# A helical minibinder against a core-binding domain

The target is a core-binding (CB) domain-containing protein from Pseudomonadota, and the sequence used here may cover just one domain of it.

Target sequence: MTKQRLLDQVRDRIRTLHYSIRTEQAYVGWIKRFILYNNKKHPKDMGKLEIEAFLTHLAVKRNVSAGTQNQALNSILFLYRQVLNKGGRGVRSP

Starting binder, 87 residues: MDLKELLLELFRSLASFFESSLTPKEKKQVDRLLQSFEAEASSTGPESDSDILRIYAKFNRKLIKIIRRARERERERERERERERER

This is the structural model for those sequences.
């Protein structure tokens, strides 16, 4: 699945849940940055280590506030819980 | 990976990354924050994602404040080194 098709699925899910356009823009923006930070690897092939690395990078290199980092975290959690769990196969326990 | 474990590991990762920039007092403060986060997280039930996110936000706000102070000290040291090179 390409990055662009995934982002369209995110937008569609956000709209289905009746979230605001401001929330849609923020979530899509954070998810795009997360994917780009990890060399365009598809999120289904990423996990805890990639999420930790990205959020740590925001605090370390971008000096973002705690609130901004939490917005990024919530956007990434939305991706895995609402889009990938519903639009793709679930992640199995080891 | 459950959300509680992800957030605990994220907190530990941030604290570890900045450890060398912290004073001994700040290191103790961060250790206490982690211990408190672990304790409050352990008291949440299995259906408590909103609770664990709220708890994480509380402790992460405190951690990020400590990290920002350490970064400001590093910036001031860098400015001082630049002034010394210009003499």
């Amino acid at each position: 699945m390409t990055k662009q098709r995934l982002l369209d699925q995110v937008r569609d899910r956000i709209r289905t849940l009746h979230y605001s356009i401001r929330t849609e823009q923020a979530y899509v923006g954070w998810i795009k940055r997360f994917i780009l930070y990890n060399n365009k690897k598809h999120p289904k092939d990423m996990g805890k280590l990639e999420i930790e690395a990205f959020l740590t990078h925001l605090a370390v290199k971008r000096n973002v506030s705690a609130g901004t980092q939490n917005q990024a975290l919530n956007s990434i959690l939305f991706l895995y819980r609402q889009v990938l769990n519903k639009g793709g196969r679930g992640v199995r326990s080891p | 990976m459950d959300l509680k474990e992800l957030l605990l590991e994220l907190f530990r990762s941030l604290a570890s990354f900045f450890e060398s920039s912290l004073t001994p007092k700040e290191k103790k403060q961060v250790d206490r924050l982690l211990q408190s986060f672990e304790a409050e997280a352990s008291s949440t039930g299995p259906e408590s994602d909103s609770d664990i996110l709220r708890i994480y936000a509380k402790f992460n706000r405190k951690l990020i404040k400590i990290i920002r102070r350490a970064r400001e000290r590093e910036r001031e040291r860098e400015r001082e080194r630049e002034r010394e090179r210009e003499r």

The site on the target is mostly helical. It includes nonpolar Ile51, Leu55, Ala59, Val60, Ala66, Leu73 and Leu77, polar Thr56, Gln69, Asn70 and Asn74, charged Lys48, Glu52 and Arg81, and the loop residues Asn63 and Val64. The binder faces it with helices 1 and 3.

All structures and binding effects described here are computed predictions, not experimental measurements. Each mutant carries one swap in the binder and is compared with the best design so far, initially the starting sequence.

## Around the rim of the interface

The first swap, p.Ala57Asn, replaces a helix 3 alanine that only grazes the target's Asn70. Predicted binding is unchanged. The new amide hydrogen-bonds to Asn70, and binder Glu9 gains a salt bridge with target Lys48. Such polar contacts may do little more than replace interactions with water.

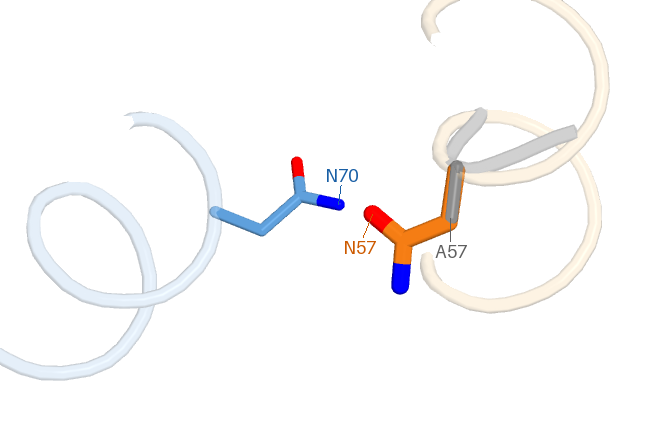
The p.Ala57Asn swap beside target Asn70, with the old side chain in gray, the new one in orange and target residues in blue. Only one of the repeated predictions is pictured each time, with dashes for its possible hydrogen bonds; the text goes by what most predictions agree on, which may be fewer bonds.

Binder Arg68 hydrogen-bonds to the backbone of target Asn63, and p.Arg68Gln puts a shorter, uncharged side chain there. The swap is predicted to be neutral. Glutamine only brushes the target's Asn63, Val64 and Ser65, while the Glu9 salt bridge appears again. The lost hydrogen bond seems dispensable, or is offset.

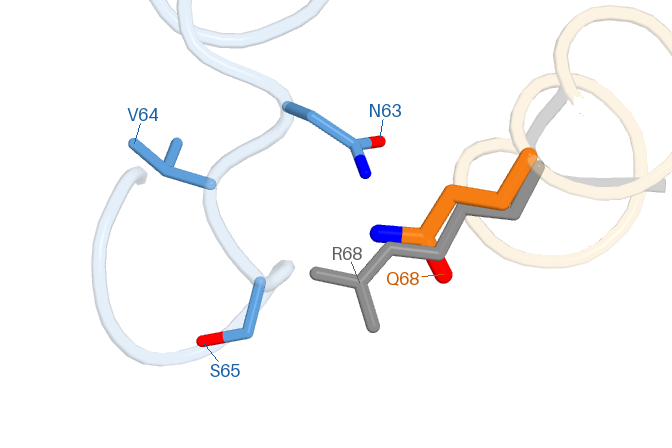
Close-up of p.Arg68Gln with target Asn63, Val64 and Ser65.

In helix 1, p.Glu5Ala removes a carboxylate that has no stable partner on the target. Computed binding stays level. Alanine makes marginal contact with target Lys48, so there is apparently little to gain or lose.

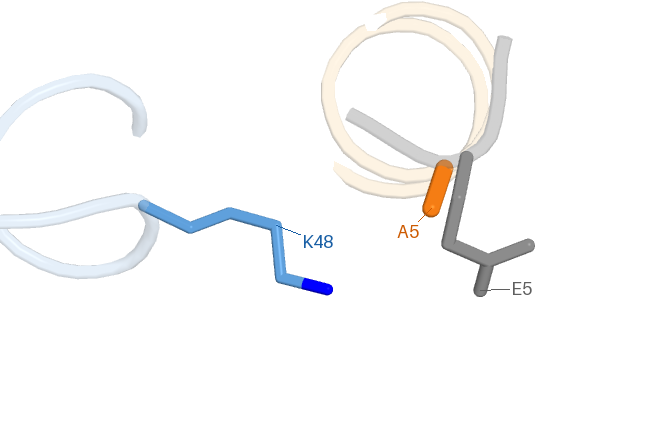
The p.Glu5Ala swap near target Lys48.

## The binder's Leu6 and Leu53

Binder Leu6 rests against the target's Lys48 and Ile51, and p.Leu6Ile changes its branching. Predicted affinity holds steady. Isoleucine keeps both contacts, and binder Leu53 settles against target Leu73. Either aliphatic shape seems able to cover Ile51 and the hydrocarbon stem of Lys48.

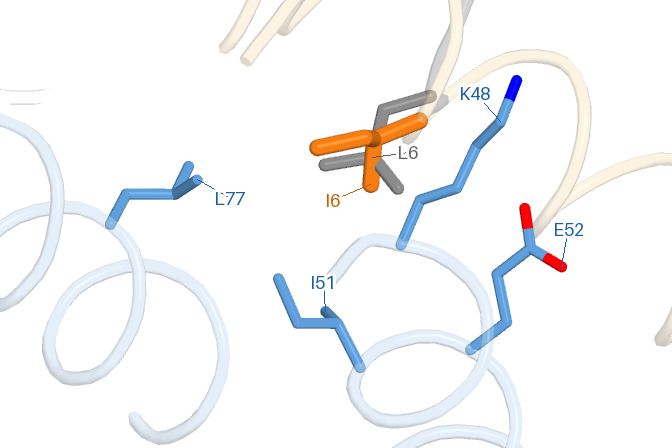
The p.Leu6Ile swap among target Lys48, Ile51, Glu52 and Leu77.

With p.Leu53Tyr, an aromatic ring replaces a helix 3 leucine that lightly touches the target's Leu73, Asn74 and Leu77. Computed binding goes down. The mutant has no reliably predicted binding position, so its contacts cannot be read. One possibility is that tyrosine is too bulky for the gap between the helices.

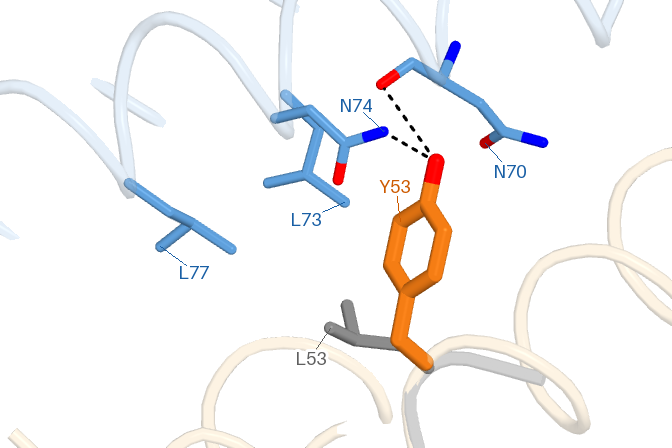
Close-up of p.Leu53Tyr with target Asn70, Leu73, Asn74 and Leu77.

The swap p.Leu6Gln places a polar amide where leucine meets the target's Lys48 and Ile51. It is predicted to be deleterious, and the placement of the binder becomes uncertain. Since isoleucine is tolerated here, the likely cause is the loss of a nonpolar partner for Ile51. The starting sequence remains the best design so far.

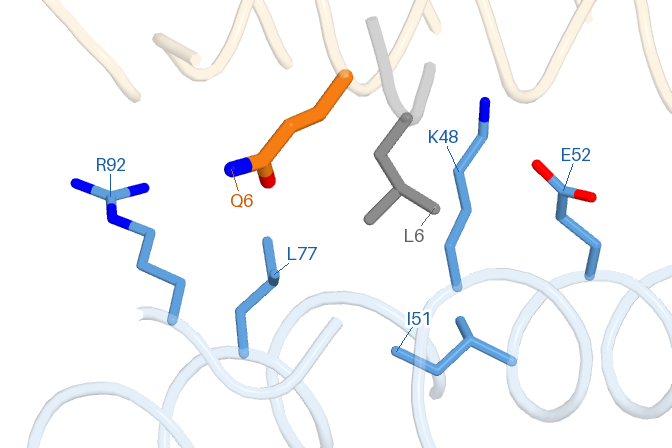
The p.Leu6Gln swap with target Lys48, Ile51, Glu52 and Leu77.

## The target's Lys48 to Asn63 stretch

Binder Leu14 lies against target Thr56, and p.Leu14Ile moves its branch point closer to the backbone. Predicted binding is improved. Isoleucine contacts both Thr56 and Ala59, and binder Leu10 now reaches Thr56 too. A closer fit over these small target residues probably explains the gain. This mutant becomes the best design so far.

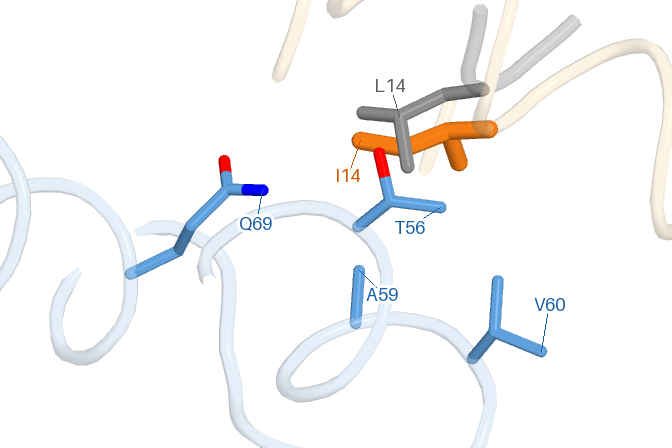
Close-up of p.Leu14Ile with target Thr56, Ala59, Val60 and Gln69.

In that design, binder Arg71 hydrogen-bonds to the backbone of the target's Ala59 and Val60, and both leans on and hydrogen-bonds to Asn63. The next swap is p.Arg71Asn. Predicted affinity falls. Asparagine keeps the Asn63 contacts but loses the backbone bonds, and a new hydrogen bond from binder Ser13 to target Glu52 does not compensate. Arginine's length and multiple donors likely let it reach carbonyls near the end of the target helix.

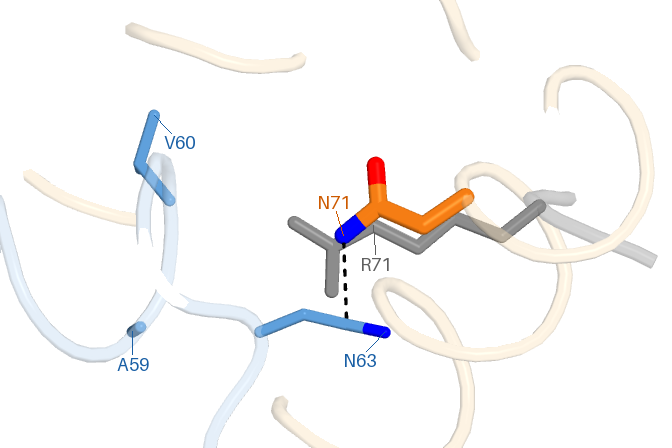
The p.Arg71Asn swap beside target Ala59, Val60 and Asn63.

Binder Leu6, now in contact with the target's Lys48, Ile51 and Glu52, is the site of p.Leu6Asn. Computed binding goes down sharply, and no dependable binding arrangement emerges. Asparagine is polar like glutamine, but also shorter and less suited to a helix, which may add to the cost of losing the hydrophobic contact.

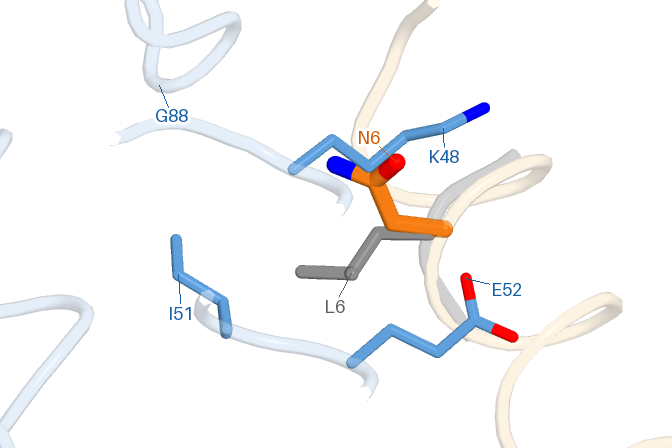
The p.Leu6Asn mutant laid onto the earlier design's pose, with target Lys48, Ile51 and Glu52.

The swap p.Phe17Gly removes the whole side chain from a helix 1 phenylalanine that sits against the target's Thr56 and Val60. Predicted affinity rises substantially. Glycine scarcely touches Val60, so its own contacts do not explain the result. The ring may have been crowding the interface and keeping its neighbors from seating well. The best design so far now carries p.Leu14Ile + p.Phe17Gly.

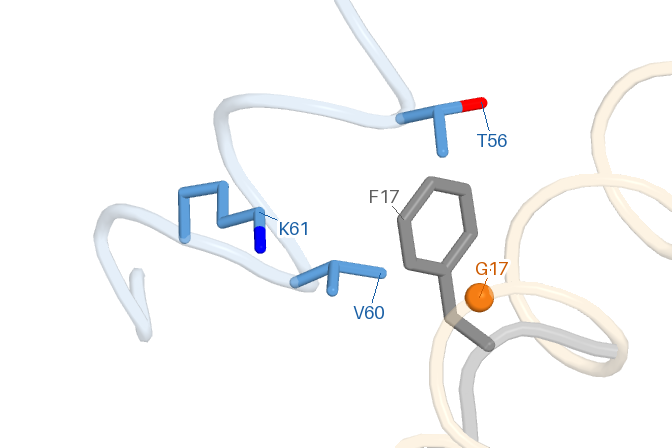
Close-up of p.Phe17Gly with target Thr56, Val60 and Lys61.

## Across the central helical faces

Binder Leu53 now nestles against the target's Leu73 and Leu77, and p.Leu53Thr makes it smaller and more polar. The swap is predicted to be neutral. Threonine only skims Asn74 and Leu77, while binder Leu6 adds contact with target Glu52. Taken with the tyrosine mutant, this suggests that position 53 tolerates lost bulk better than added bulk.

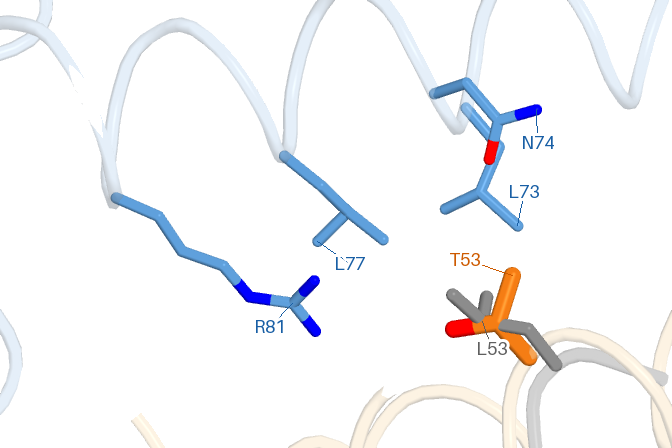
The p.Leu53Thr swap among target Leu73, Asn74, Leu77 and Arg81.

With p.Ile14Gln, an amide replaces the isoleucine covering the target's Thr56 and Ala59. Predicted binding is unchanged. Glutamine keeps both contacts and hydrogen-bonds to target Gln69. Elsewhere, binder Glu5 meets target Lys48 and binder Ile64 meets target Ala59. Covering Thr56 and Ala59 may matter more than being strictly nonpolar, at least when the amide has a partner. Isoleucine stays.

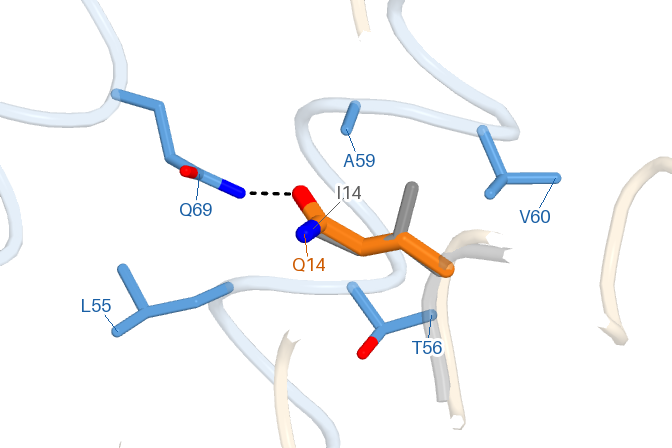
Close-up of p.Ile14Gln with target Leu55, Thr56, Ala59, Val60 and Gln69.

Binder Ser13 fits against the target's Glu52 and Thr56 and hydrogen-bonds to the latter. The swap p.Ser13Arg introduces a long, positive side chain. Predicted binding is reduced. Arginine forms a salt bridge with Glu52, and binder Glu9 also contacts that residue, but position 13 loses its hold on Thr56. The snug serine contact appears to be worth more than the charge pair.

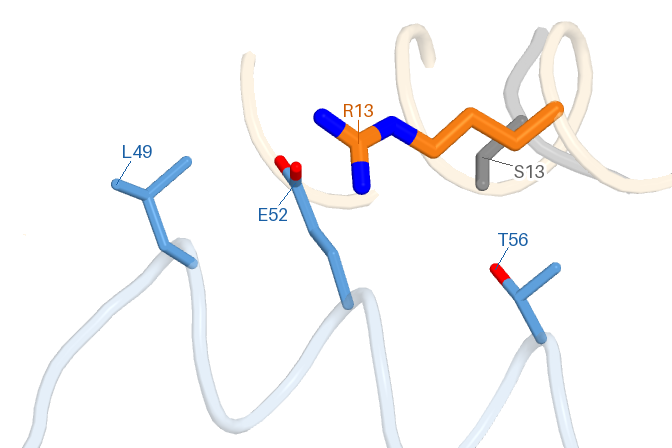
The p.Ser13Arg swap with target Leu49, Glu52 and Thr56.

The swap p.Ala57Asn recurs in this background, where the alanine has no persistent target contact. Computed binding again stays about the same. This time asparagine merely grazes target Asn70, and binder Arg71 loses its hydrogen bond to target Asn63. Position 57 seems to contribute little in either setting.

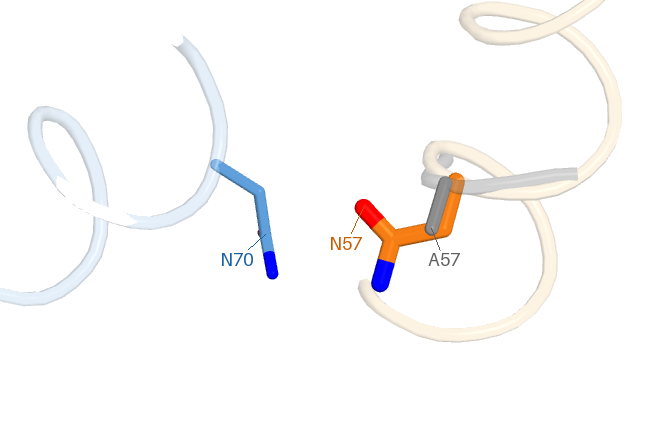
Close-up of p.Ala57Asn beside target Asn70.

## Charged surface positions and the Ala66 patch

Binder Glu9 sits near the like-charged target Glu52, and p.Glu9Lys reverses its charge. Predicted affinity neither rises nor falls appreciably. Lysine lies against Glu52 without forming a salt bridge. The original repulsion may be mild, perhaps because water screens it or the target's nearby Lys48 offsets it.

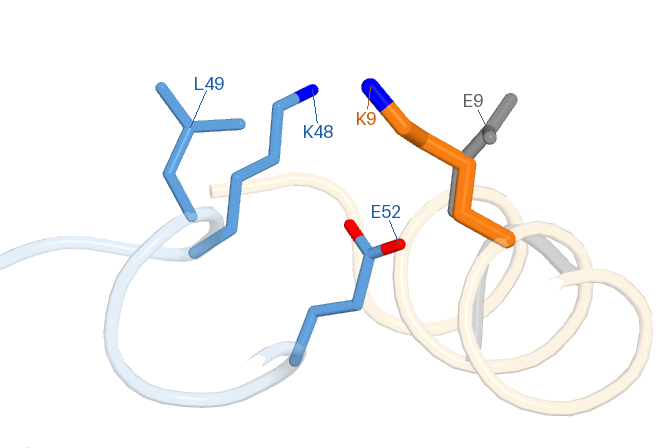
The p.Glu9Lys swap near target Lys48, Leu49 and Glu52.

In helix 2, p.Lys28Arg exchanges one positive side chain for another at a position with no lasting target contact. Predicted binding is unchanged. Arginine also stays clear of the target, which probably accounts for the lack of effect.

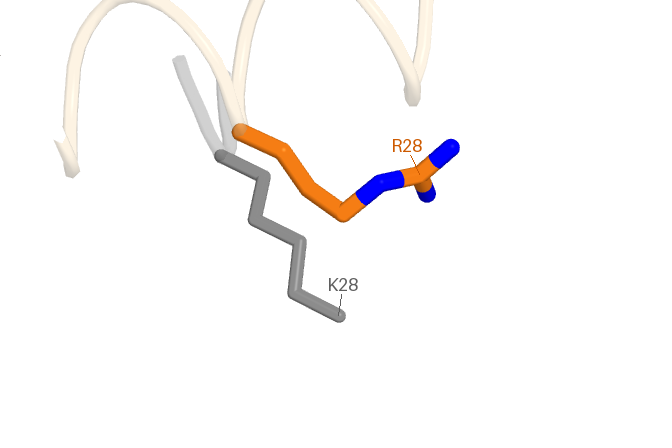
Close-up of p.Lys28Arg, with no target residue near enough to draw.

Binder Ile64 rests on target Ala66, and p.Ile64Met substitutes a longer, unbranched side chain. Computed binding goes up. Methionine spans the target's Ala66 and Gln69, and binder Phe18 gains contact with target Ala59, although binder Tyr56 loses a hydrogen bond to Gln69. The flexible side chain likely fills this patch more completely. The swap is kept.

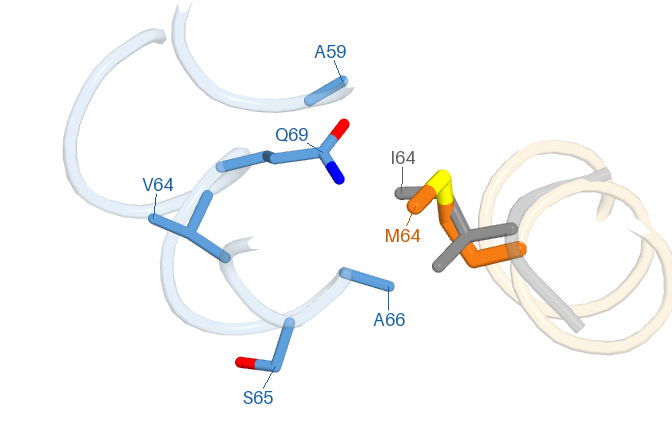
The p.Ile64Met swap with target Ala59, Val64, Ser65, Ala66 and Gln69.

## The whole interface

The best design overall is p.Leu14Ile + p.Phe17Gly + p.Ile64Met. Its predicted binding is greatly improved over the start, and its interface is modelled with confidence.

Final sequence: MDLKELLLELFRSIASGFESSLTPKEKKQVDRLLQSFEAEASSTGPESDSDILRIYAKFNRKLMKIIRRARERERERERERERERER

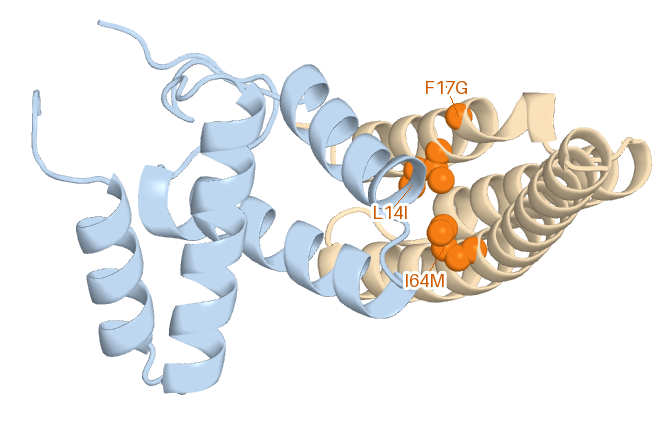
The final complex, with the target in pale blue, the binder in pale orange and the side chains that differ from the start as orange spheres.

## What this target wants from a binder

On helix 1, the predictions favor an aliphatic residue, leucine or isoleucine, at position 6 against the target's Lys48 and Ile51. They favor serine over arginine at 13, next to target Thr56, and isoleucine or glutamine at 14, covering Thr56 and Ala59. At 17, glycine does far better than phenylalanine, though intermediate sizes are untested.

On helix 3, they favor methionine at 64 across the target's Ala66 and Gln69, arginine at 71 beside the Asn63 loop, and a modest side chain at 53 near Leu73 and Leu77.

Other contacts persist in the model but are never swapped. Binder Leu3, Leu7, Leu10, Phe18 and Tyr56 cover the target's nonpolar surface, binder Asn60 hydrogen-bonds to target Gln69, and binder Asp49 pairs with target Arg81.

The predictions argue against polar amides at binder position 6, aromatic bulk at 17 or 53, a long charged residue at 13 and a short asparagine at 71. The swaps tried at 5, 9, 28, 57 and 68 make little difference. Overall, computed binding gains come from adjusting the size and shape of side chains in the interface, and an added hydrogen bond or salt bridge does not by itself bring one.